# Refitting a nanobody to a Kaistiaceae proteophosphoglycan, one trial at a time

The target is a proteophosphoglycan from Kaistiaceae; the sequence shown may be one domain of it.

Target sequence: MAVSALDALAARAAAASGPLPVERWDPACRGAIDIAIDRAGVWWHEGRPIRREGLVRLFSRILRREPDGGYALVTPLERLSIRVANVPLLAVDMAAEGEGADERLVFLTNVGELVAAGPDRPLRFTVEPGRGDLVPYLTVRPGIEARLERALVMPLVERGQVEGGLFGVRSAGVFFAIGAAP

The binder is a nanobody of 125 residues, a single antibody domain that reaches its target mainly through three loops, CDR1, CDR2 and CDR3.

Starting binder sequence: QVQLQESGGGLVQAGGSLRLSCAASGGTGRIIAMGWFRQAPGKEREFVAASLRSGGFKYYADSVRGRFTISRDNAKNTVYLEMNSLKPEDTAVYYCAALTRVDYLLDDEDAYAFWGQGTQVTVSS

Predicted structure:
């Protein structure tokens, strides 16, 4: 059976699941792979969607933001640049965990990771031109963000409160400002 | 202490259906997600499906997508796995599990702190 470029990369990604973070790898071999992540969070290879969700999850583990602002899939052997239209991940669900001052907002990404918003994984907020829609982003790991899907925006805002003249949301002891208080 | 009790396993012909149930009791307010894993004879335990306690998203292994449906009844602290179009390769012990921690993948068995005893599902050809 011929080994596709995706299957070869998957094998290297599986072998690379050692104890060290991907950001420490500095492979000599540098190139590109025709993989793109669109604004809907769909991964494409050579113009076709990657429908094997396990493969997408595996590749998301070796995804890195590079110093030039681009993105790559990185193993100990090679660094392969990819294209990302916005941010590489989506937050597709949300739950609250804990009580009172210890409450945390927990997000599920489209690649199956649970992430609590907090000091090391902040929320940031933008406003899209035109209609002025609020677009929240969650830091999943250094340089890697998830955009919140639209359906999560209202539930998030409904948990908001005013602190010091600013409207925002609190998670894990941190207040993440959205804007000026009404 | 979270406790999980599965039910609904059994013997079924290929192409048939079963519905598994898992009732959670004890400190259930700590649960972030509930899910199902399975272990066939001679194989490692593998992820099947999971659902957040307070969200609508349902997460499935590729091998069961379109055939299995996870659902929940929060009033009863119960999660269900509706298994349709069953195949002999679905034969396994099915375990219910509860996740109480973040920073793990939802399909990582190490993320799940509490486990049921398992219920046997056998699919005959």
């Amino acid at each position: 059976m011929a080994v596709s470029a995706l299957d070869a990369l998957a094998a290297r990604a599986a072998a690379a699941s050692g104890p060290l973070p991907v950001e420490r790898w500095d492979p000599a071999c540098r190139g590109a792979i025709d993989i793109a992540i669109d604004r809907a969070g769909v991964w494409w290879h050579e113009g076709r969607p990657i429908r094997r969700e396990g493969l997408v999850r595996l590749f998301s583990r070796i995804l890195r933001r590079e110093p030039d602002g681009g993105y790559a899939l990185v193993t100990p052997l090679e660094r392969l640049s990819i294209r990302v239209a916005n941010v590489p991940l989506l937050a597709v669900d949300m739950a609250a965990e804990g009580e009172g001052a210890d409450e945390r907002l927990v997000f599920l990404t489209n690649v199956g990771e649970l992430v609590a918003a907090g000091p090391d994984r902040p929320l940031r907020f933008t406003v899209e031109p035109g209609r002025g829609d609020l677009v929240p982003y969650l830091t999943v790991r250094p340089g890697i963000e998830a955009r919140l899907e639209r359906a999560l925006v209202m539930p998030l805002v409904e948990r908001g409160q005013v602190e010091g003249g600013l409207f925002g949301v609190r998670s894990a002891g941190v207040f993440f400002a959205i804007g000026a208080a009404p | 202490q979270v406790q999980l009790q599965e039910s609904g396993g059994g013997l079924v012909q290929a192409g048939g259906s079963l519905r598994l149930s898992c009732a959670a009791s004890g400190g259930t307010g700590r649960i972030i997600a509930m899910g199902w894993f399975r272990q066939a004879p001679g194989k490692e335990r593998e992820f099947v499906a999971a659902s957040l306690r307070s969200g609508g998203f349902k997460y499935y292994a590729d091998s069961v997508r379109g055939r299995f449906t996870i659902s929940r009844d929060n009033a009863k602290n119960t999660v269900y796995l509706e298994m349709n179009s069953l195949k002999p390769e679905d034969t396994a012990v099915y375990y219910c599990a509860a996740l109480t921690r973040v920073d793990y993948l939802l399909d990582d068995e190490d993320a799940y702190a509490f486990w049921g005893q398992g219920t046997q599902v056998t699919v005959s050809s």

Residues are numbered sequentially along each chain, not by an antibody numbering scheme. Every structure and every ranking here comes from a prediction model; nothing was measured in an assay, so whether any of these designs binds is unknown.

The site on the target combines a helix, neighboring strands and a loop. The helix offers charge, with Glu53 and Arg57. The strands offer greasy side chains (Val92, Val106, Leu108, Leu114, Ala116), two acids (Asp93 and Glu97) and exposed backbone at Gly112 and Leu114. Arg121 sits in a loop nearby.

In the starting model, the binder's CDR2 lay along Asp93 and Leu108, while its CDR3 paired backbone to backbone with Gly112 and Leu114. Each trial changed the best design so far, called the template here. A variant that ranked better became the next template.

## Trial 1: L99F

This substitution in CDR3 ranked worse, and the template stayed as it was. Leu99 had rested against the target's Leu114, one greasy side chain on another. With phenylalanine, the model did not settle on a dependable placement, so there are no new contacts to interpret. Phenylalanine is also greasy but bulkier and flat, so limited room beside Leu114 is a possible reason.

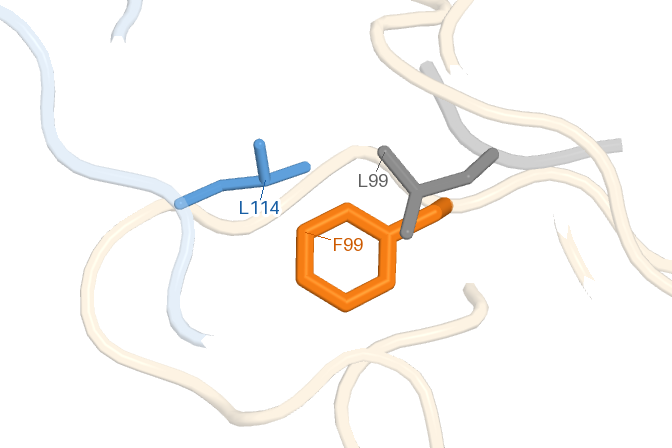
Close-up of L99F beside the target's Leu114, with the old side chain in gray, the new one in orange and the target in blue. Dashes in these pictures mark polar contacts in a single prediction; a bond that most other predictions lack is treated as absent in the text.

## Trial 2: R53S

Swapping this CDR2 arginine for serine was predicted to be tolerated, with a ranking about level with the template, which was kept. Arg53 had no lasting contact with the target, and neither did Ser53. Losing a long, charged side chain probably costs little where it was not engaged.

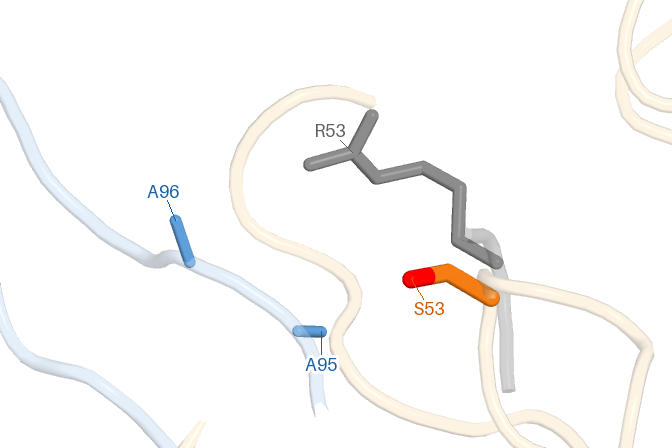
Close-up of R53S, with the target's Ala95 and Ala96.

## Trial 3: V102I

The variant ranked worse, so the template was unchanged. Val102, in CDR3, had nestled against the target's Val106 and Ala116. Isoleucine is just as greasy and only slightly larger, yet the model could not place the variant reliably. The space here may be too tight for the extra carbon.

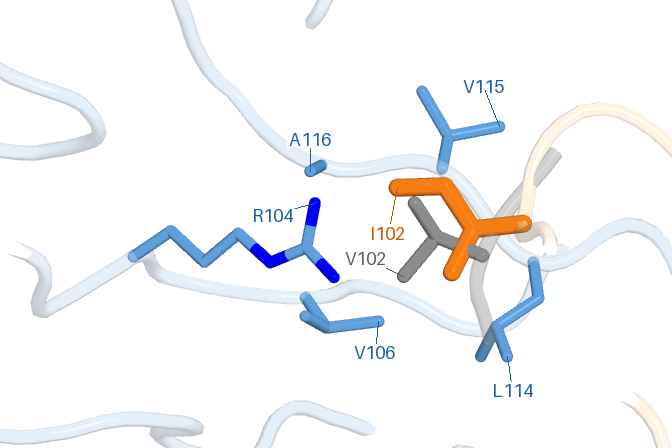
Close-up of V102I, with the target's Arg104, Val106, Leu114, Val115 and Ala116.

## Trial 4: D103N

This substitution was predicted to be strongly advantageous: it ranked far better and became the new template. Asp103, in CDR3, had formed a salt bridge with the target's Arg121 and a backbone-to-backbone hydrogen bond with Leu114. Asn103 kept the backbone bond but gave up the charge pairing. Its side chain instead hydrogen-bonded to the backbone of Ala116 and lay against Arg121.

Other binder residues gained contacts too: Ser54 with Asp93, Tyr59 with Val111 and Leu105 with Arg61. The new bond to Ala116 may have mattered more than the lost charge pairing.

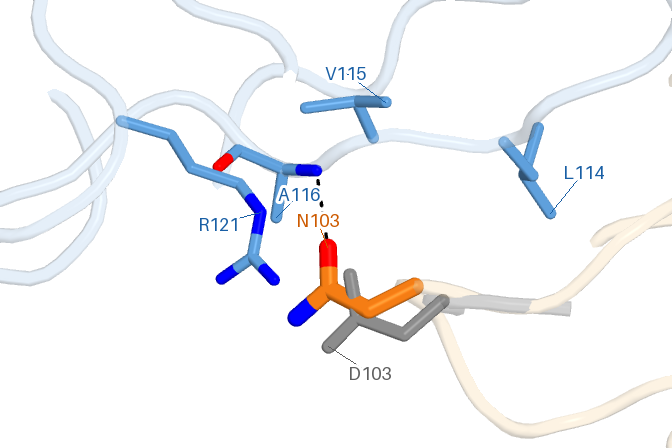
Close-up of D103N, with the target's Leu114, Val115, Ala116 and Arg121.

## Trial 5: S54R

Again the variant ranked far better, and Arg54 was carried forward in the new template. Ser54, in CDR2, had made a hydrogen bond to the target's Asp93. Arg54 lost it and only skimmed the stretch from Met94 to Glu97. Such light contacts do not account for so large a gain. One cautious inference is that a longer side chain helps by reaching that stretch at all.

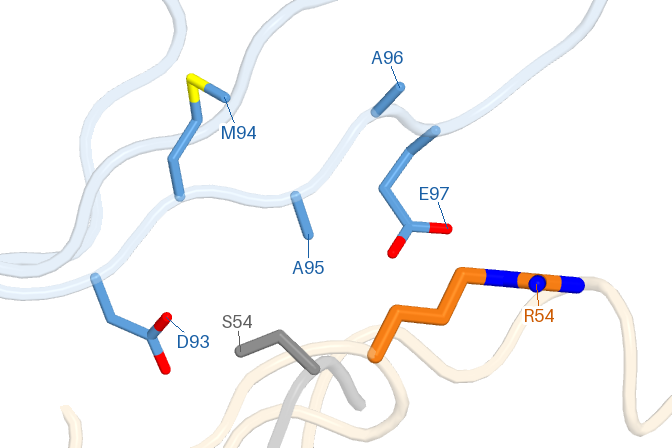
Close-up of S54R, with the target's Asp93, Met94, Ala95, Ala96 and Glu97.

## Trial 6: Y59G

The modelled interface deteriorated, the variant ranked worse, and the template was retained. Tyr59, at the end of CDR2, had hydrogen-bonded to the target's Arg57 and to the backbone of Val111 and Gly112, while its ring covered all three residues. Gly59 has no side chain to do any of this and came only marginally near Glu53.

Neighboring contacts thinned as well: Leu52 no longer rested on Asp93, Gly56 lost its backbone hydrogen bond there, and Phe57 left Val92. Leu105 did gain contact with Val111. The likely reason for the poorer ranking is the loss of nearly everything the side chain supplied.

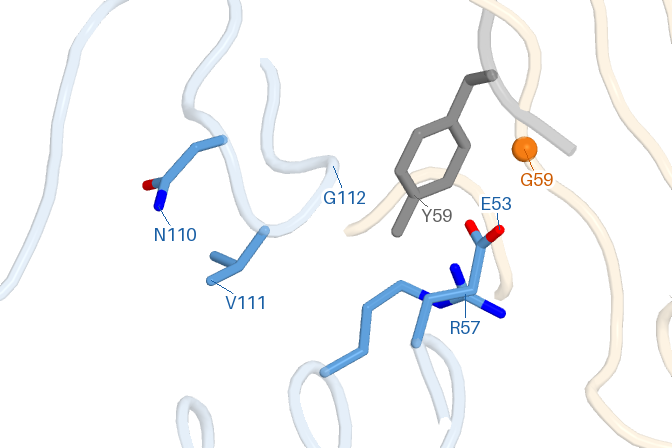
Close-up of Y59G, with the target's Glu53, Arg57, Asn110, Val111 and Gly112.

## Trial 7: L52M and L105Y

Together, these two substitutions ranked better and were both carried into the new template. In CDR2, Leu52 had touched only the target's Asp93; Met52 touched Asp93, Ala95, Val106 and Leu114. In CDR3, Leu105 had lain against Arg61 and Glu113; Tyr105 kept both contacts and added a hydrogen bond to Glu113. Leu106 also gained contact with Leu114.

Flexible methionine suits a greasy patch, and tyrosine's hydroxyl suits an acid, but the trial cannot say which change brought the gain.

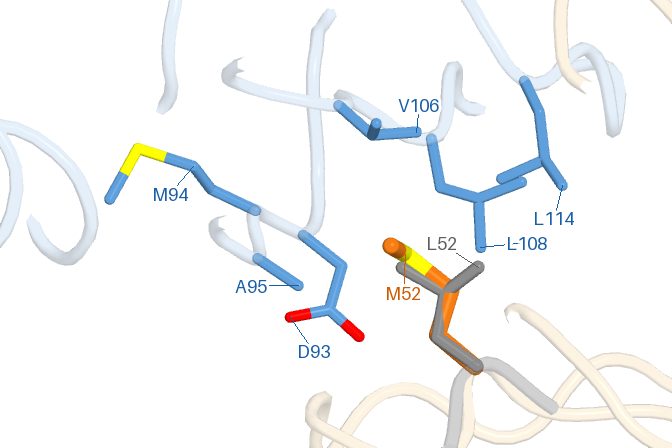
Close-up of L52M, with the target's Asp93, Met94, Ala95, Val106, Leu108 and Leu114.

## Trial 8: I32T, R54Q and D107E

The trio ranked about the same as the template, which therefore stayed. In CDR1, Ile32 had rested against the target's Glu97; Thr32 did so too and added a hydrogen bond. In CDR2, Gln54 remained as loosely placed as Arg54, near Met94 and Ala95. In CDR3, Asp107 had formed a salt bridge with Arg61, while the longer Glu107 reached both Arg57 and Arg61. The binder's Asp108 also gained a salt bridge with Arg61.

These extra polar contacts brought no predicted benefit overall, though opposing effects could be hidden within the group.

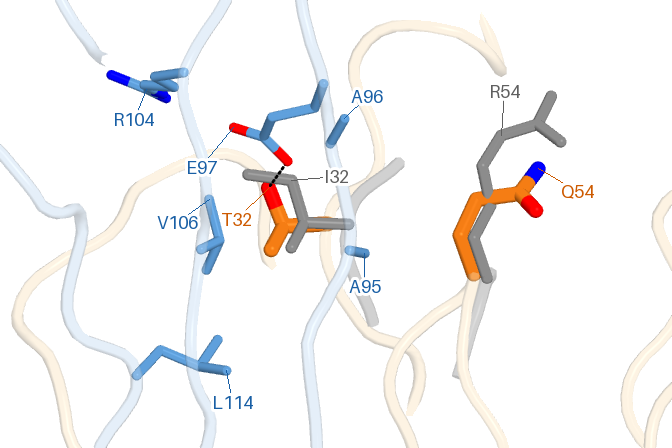
Close-up of I32T and R54Q, with the target's Ala95, Ala96, Glu97, Arg104, Val106 and Leu114.

## Trial 9: I32Y, F57V and Y105Q

This combination ranked worse, leaving the template in place. Ile32 had touched only the target's Glu97, whereas Tyr32 also reached Val106 and Leu114 and hydrogen-bonded to Arg104. In CDR2, Val57 reproduced the contacts of Phe57: Val92, Asp93 and Leu108, plus a backbone hydrogen bond to Asp93.

Gln105 exchanged tyrosine's bond to Glu113 for several others, to Ser60, Arg61 and the backbone of Arg57 and Val111. Elsewhere, Tyr59 lost its bond to the Gly112 backbone and Leu99 lost Leu114. The added contacts do not explain the poorer ranking, and no single substitution can be blamed.

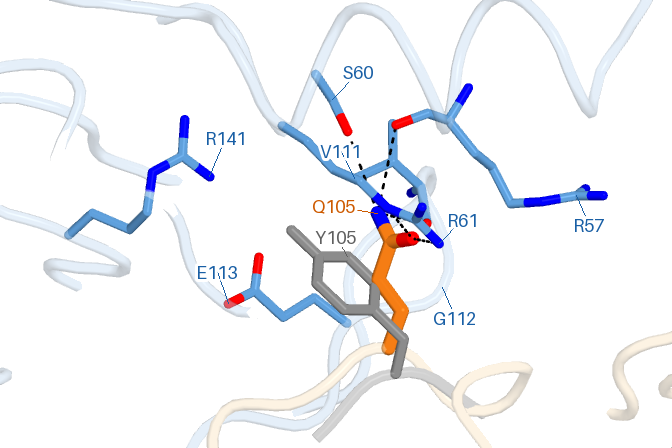
Close-up of Y105Q, with the target's Arg57, Ser60, Arg61, Val111, Gly112, Glu113 and Arg141.

## Trial 10: F57V, Y104V and D107T

Here the modelled interface improved; the variant ranked better and became the template with all three substitutions. Val57 again matched the contacts of Phe57. In CDR3, Val104 kept the backbone-to-backbone hydrogen bond that Tyr104 had made with the target's Leu114. Asp107 had formed a salt bridge with Arg61; Thr107 instead hydrogen-bonded to Arg57 and lay against it.

Around them, Arg54 now formed a salt bridge with Glu97, Met52 reached Met94 and Tyr105 reached Arg57. Tyr59 no longer lay against Arg57, and the binder's Arg65 no longer crowded that like-charged residue. The gain belongs to the set, not to any one member.

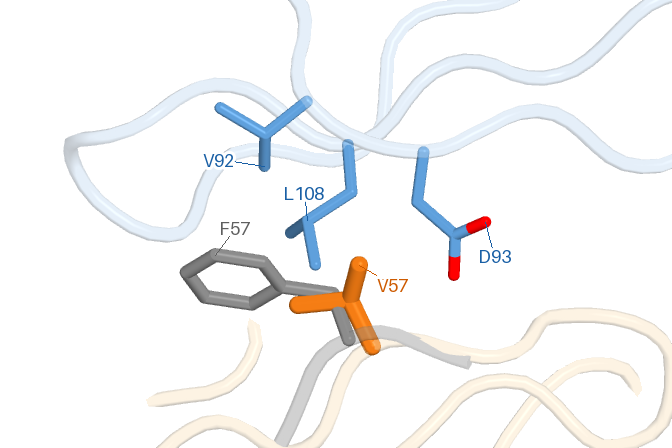
Close-up of F57V, with the target's Val92, Asp93 and Leu108.

## Trial 11: D108W

This CDR3 substitution was predicted to be strongly damaging: it ranked far worse, and the template was kept. Asp108 had formed a salt bridge with the target's Arg61. The model found no trustworthy placement for the tryptophan variant. Tryptophan is bulky and carries no negative charge to pair with the arginine, which may explain the drop.

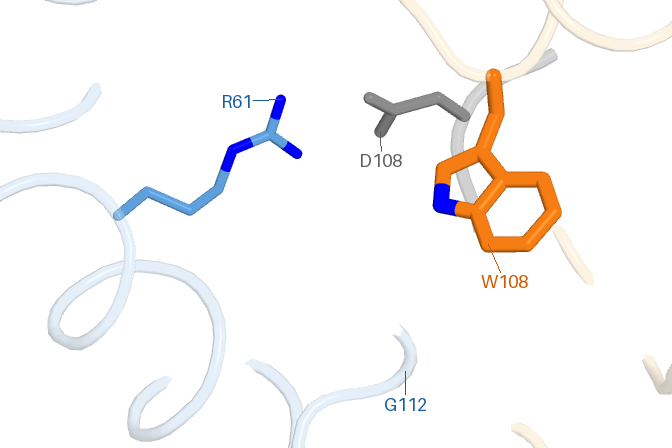
Close-up of D108W, with the variant laid onto the earlier design's pose, beside the target's Arg61 and Gly112.

## Trial 12: N103E

The ranking hardly moved, and the template kept Asn103. Glu103 preserved the backbone bond with the target's Leu114, the side-chain bond to the Ala116 backbone and the contact with Arg121, then added a salt bridge to Arg121. Away from this position, Asp62 lost its contact with Arg52. Restored charge pairing seems to add little once the other bonds are present.

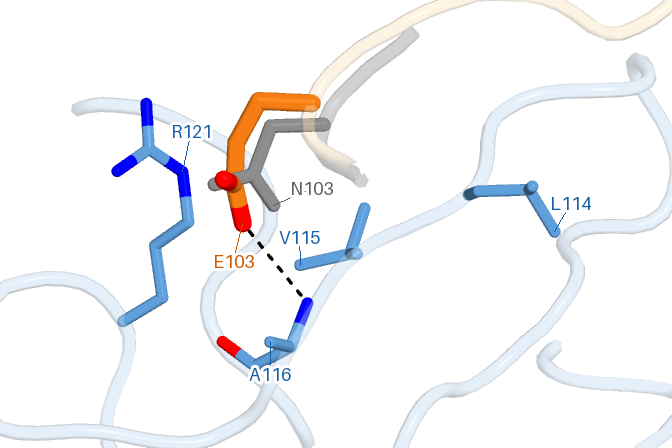
Close-up of N103E, with the target's Leu114, Val115, Ala116 and Arg121.

## Trial 13: R101A

Alanine was predicted to be tolerated here, ranking level with the template, which did not change. Arg101, in CDR3, had been only peripherally near the target's Leu114, and Ala101 was much the same. The long charged side chain was probably doing little at the interface.

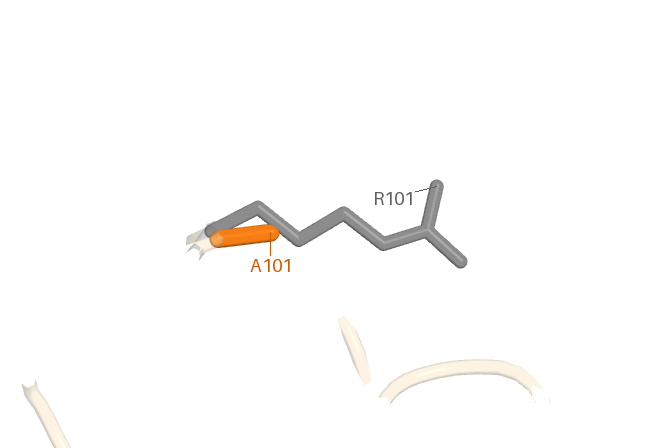
Close-up of R101A, where no target residue is close enough to be drawn.

## Trial 14: V104I

This variant also ranked about the same, so Val104 remained in the template. Ile104 kept the backbone pairing with the target's Leu114 and added side-chain contact with it, while Leu99 lost its own contact there. That exchange may be why the change came out even.

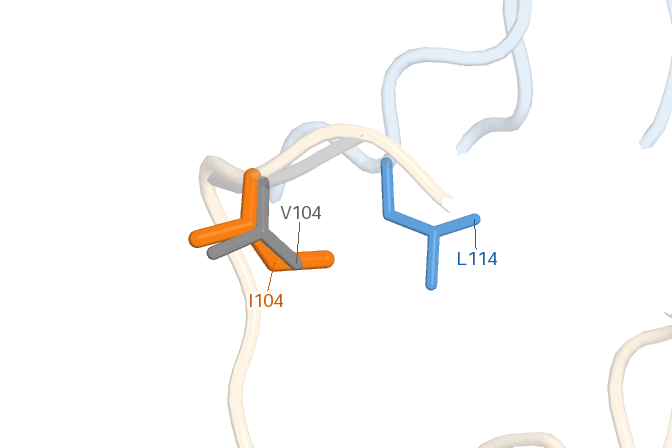
Close-up of V104I beside the target's Leu114.

## Trial 15: V102P, N103D and T107A

As a group, these CDR3 substitutions were predicted to be neutral, and the template was retained. Pro102 held the same target contacts as Val102: Arg104, Val106 and Ala116. Asp103 kept all of Asn103's contacts and added a salt bridge with Arg121. Ala107 still touched Arg57 but lost threonine's hydrogen bond to it, and Tyr59 lost its bond to the Gly112 backbone. Most of the interface persisted, which fits the level result.

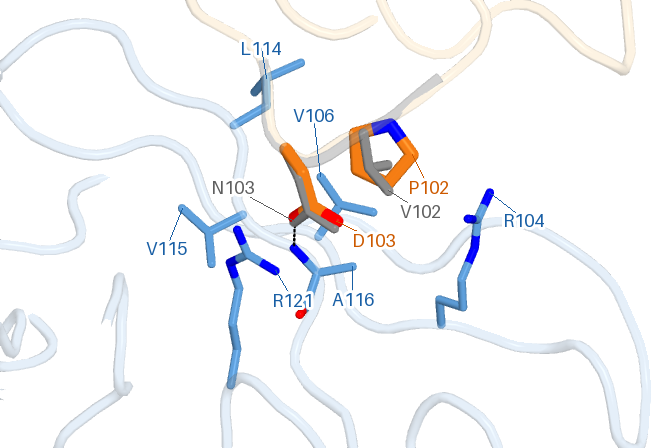
Close-up of N103D and V102P, with the target's Arg104, Val106, Leu114, Val115, Ala116 and Arg121.

## Trial 16: I31L and Y59V

The pair ranked on a par with the template, which stayed in place. In CDR1, residue 31 sat at the fringe near the target's Glu97 with either side chain. Val59 gave up tyrosine's hydrogen bonds to Arg57 and the Gly112 backbone, along with its contacts on Val111 and Gly112, but rested against Leu108. Met52, Leu99 and Tyr105 each lost a contact too. Greasy contact with Leu108 may partly compensate, though the contacts alone would have suggested a poorer result.

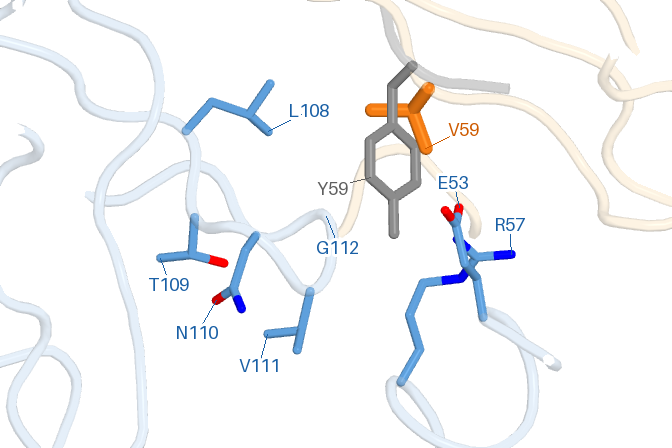
Close-up of Y59V, with the target's Glu53, Arg57, Leu108, Thr109, Asn110, Val111 and Gly112.

## Trial 17: I31L and R54M

This double substitution likewise ranked about the same, and the template was not replaced. Leu31 behaved as before. Arg54 had formed a salt bridge with the target's Glu97; Met54 lost it and lay loosely near Met94 and Ala95. The salt bridge may therefore contribute little, although the two changes were not tested apart.

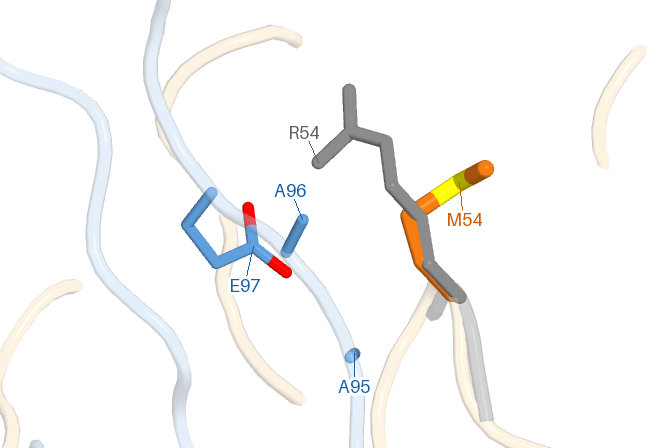
Close-up of R54M, with the target's Ala95, Ala96 and Glu97.

## The final design

The best design overall was the template from trial 10. It carries L52M, S54R, F57V, D103N, Y104V, L105Y and D107T, and it ranked far better than the starting binder, with a confidently modelled interface.

Final binder sequence: QVQLQESGGGLVQAGGSLRLSCAASGGTGRIIAMGWFRQAPGKEREFVAASMRRGGVKYYADSVRGRFTISRDNAKNTVYLEMNSLKPEDTAVYYCAALTRVNVYLTDEDAYAFWGQGTQVTVSS

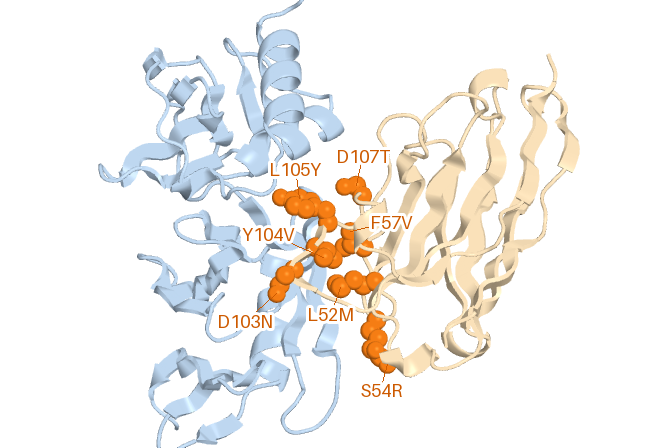
The whole final complex, with the target in pale blue, the binder in pale orange and the side chains that differ from the start as orange spheres.

## What this target wants from a binder

The predictions favor a CDR3 that pairs its backbone with the target's Gly112 and Leu114. Position 103 suits a polar side chain that reaches the Ala116 backbone; once that bond was in place, asparagine, aspartate and glutamate ranked alike, with aspartate tested only in a group. Position 102 favors something compact and greasy: valine worked, proline was tolerated within a group, and isoleucine ranked worse. Leucine at 99 was preferred to phenylalanine, and aspartate at 108, facing Arg61, was strongly preferred to tryptophan.

In CDR2, position 54 appears to want length more than charge, since arginine beat serine while glutamine and methionine held level in combinations. Position 59 needs a side chain: glycine ranked worse, but valine was tolerated alongside another change. Valine at 57 preserved phenylalanine's contacts. Methionine at 52 and tyrosine at 105 look useful, though their gain was shared.

What to avoid, on this evidence, is added bulk at 99, 102 or 108 and an empty position 59. Extra polar contacts are no guarantee of a better ranking either. Positions 53 and 101 tolerated smaller side chains, which leaves them free for other needs.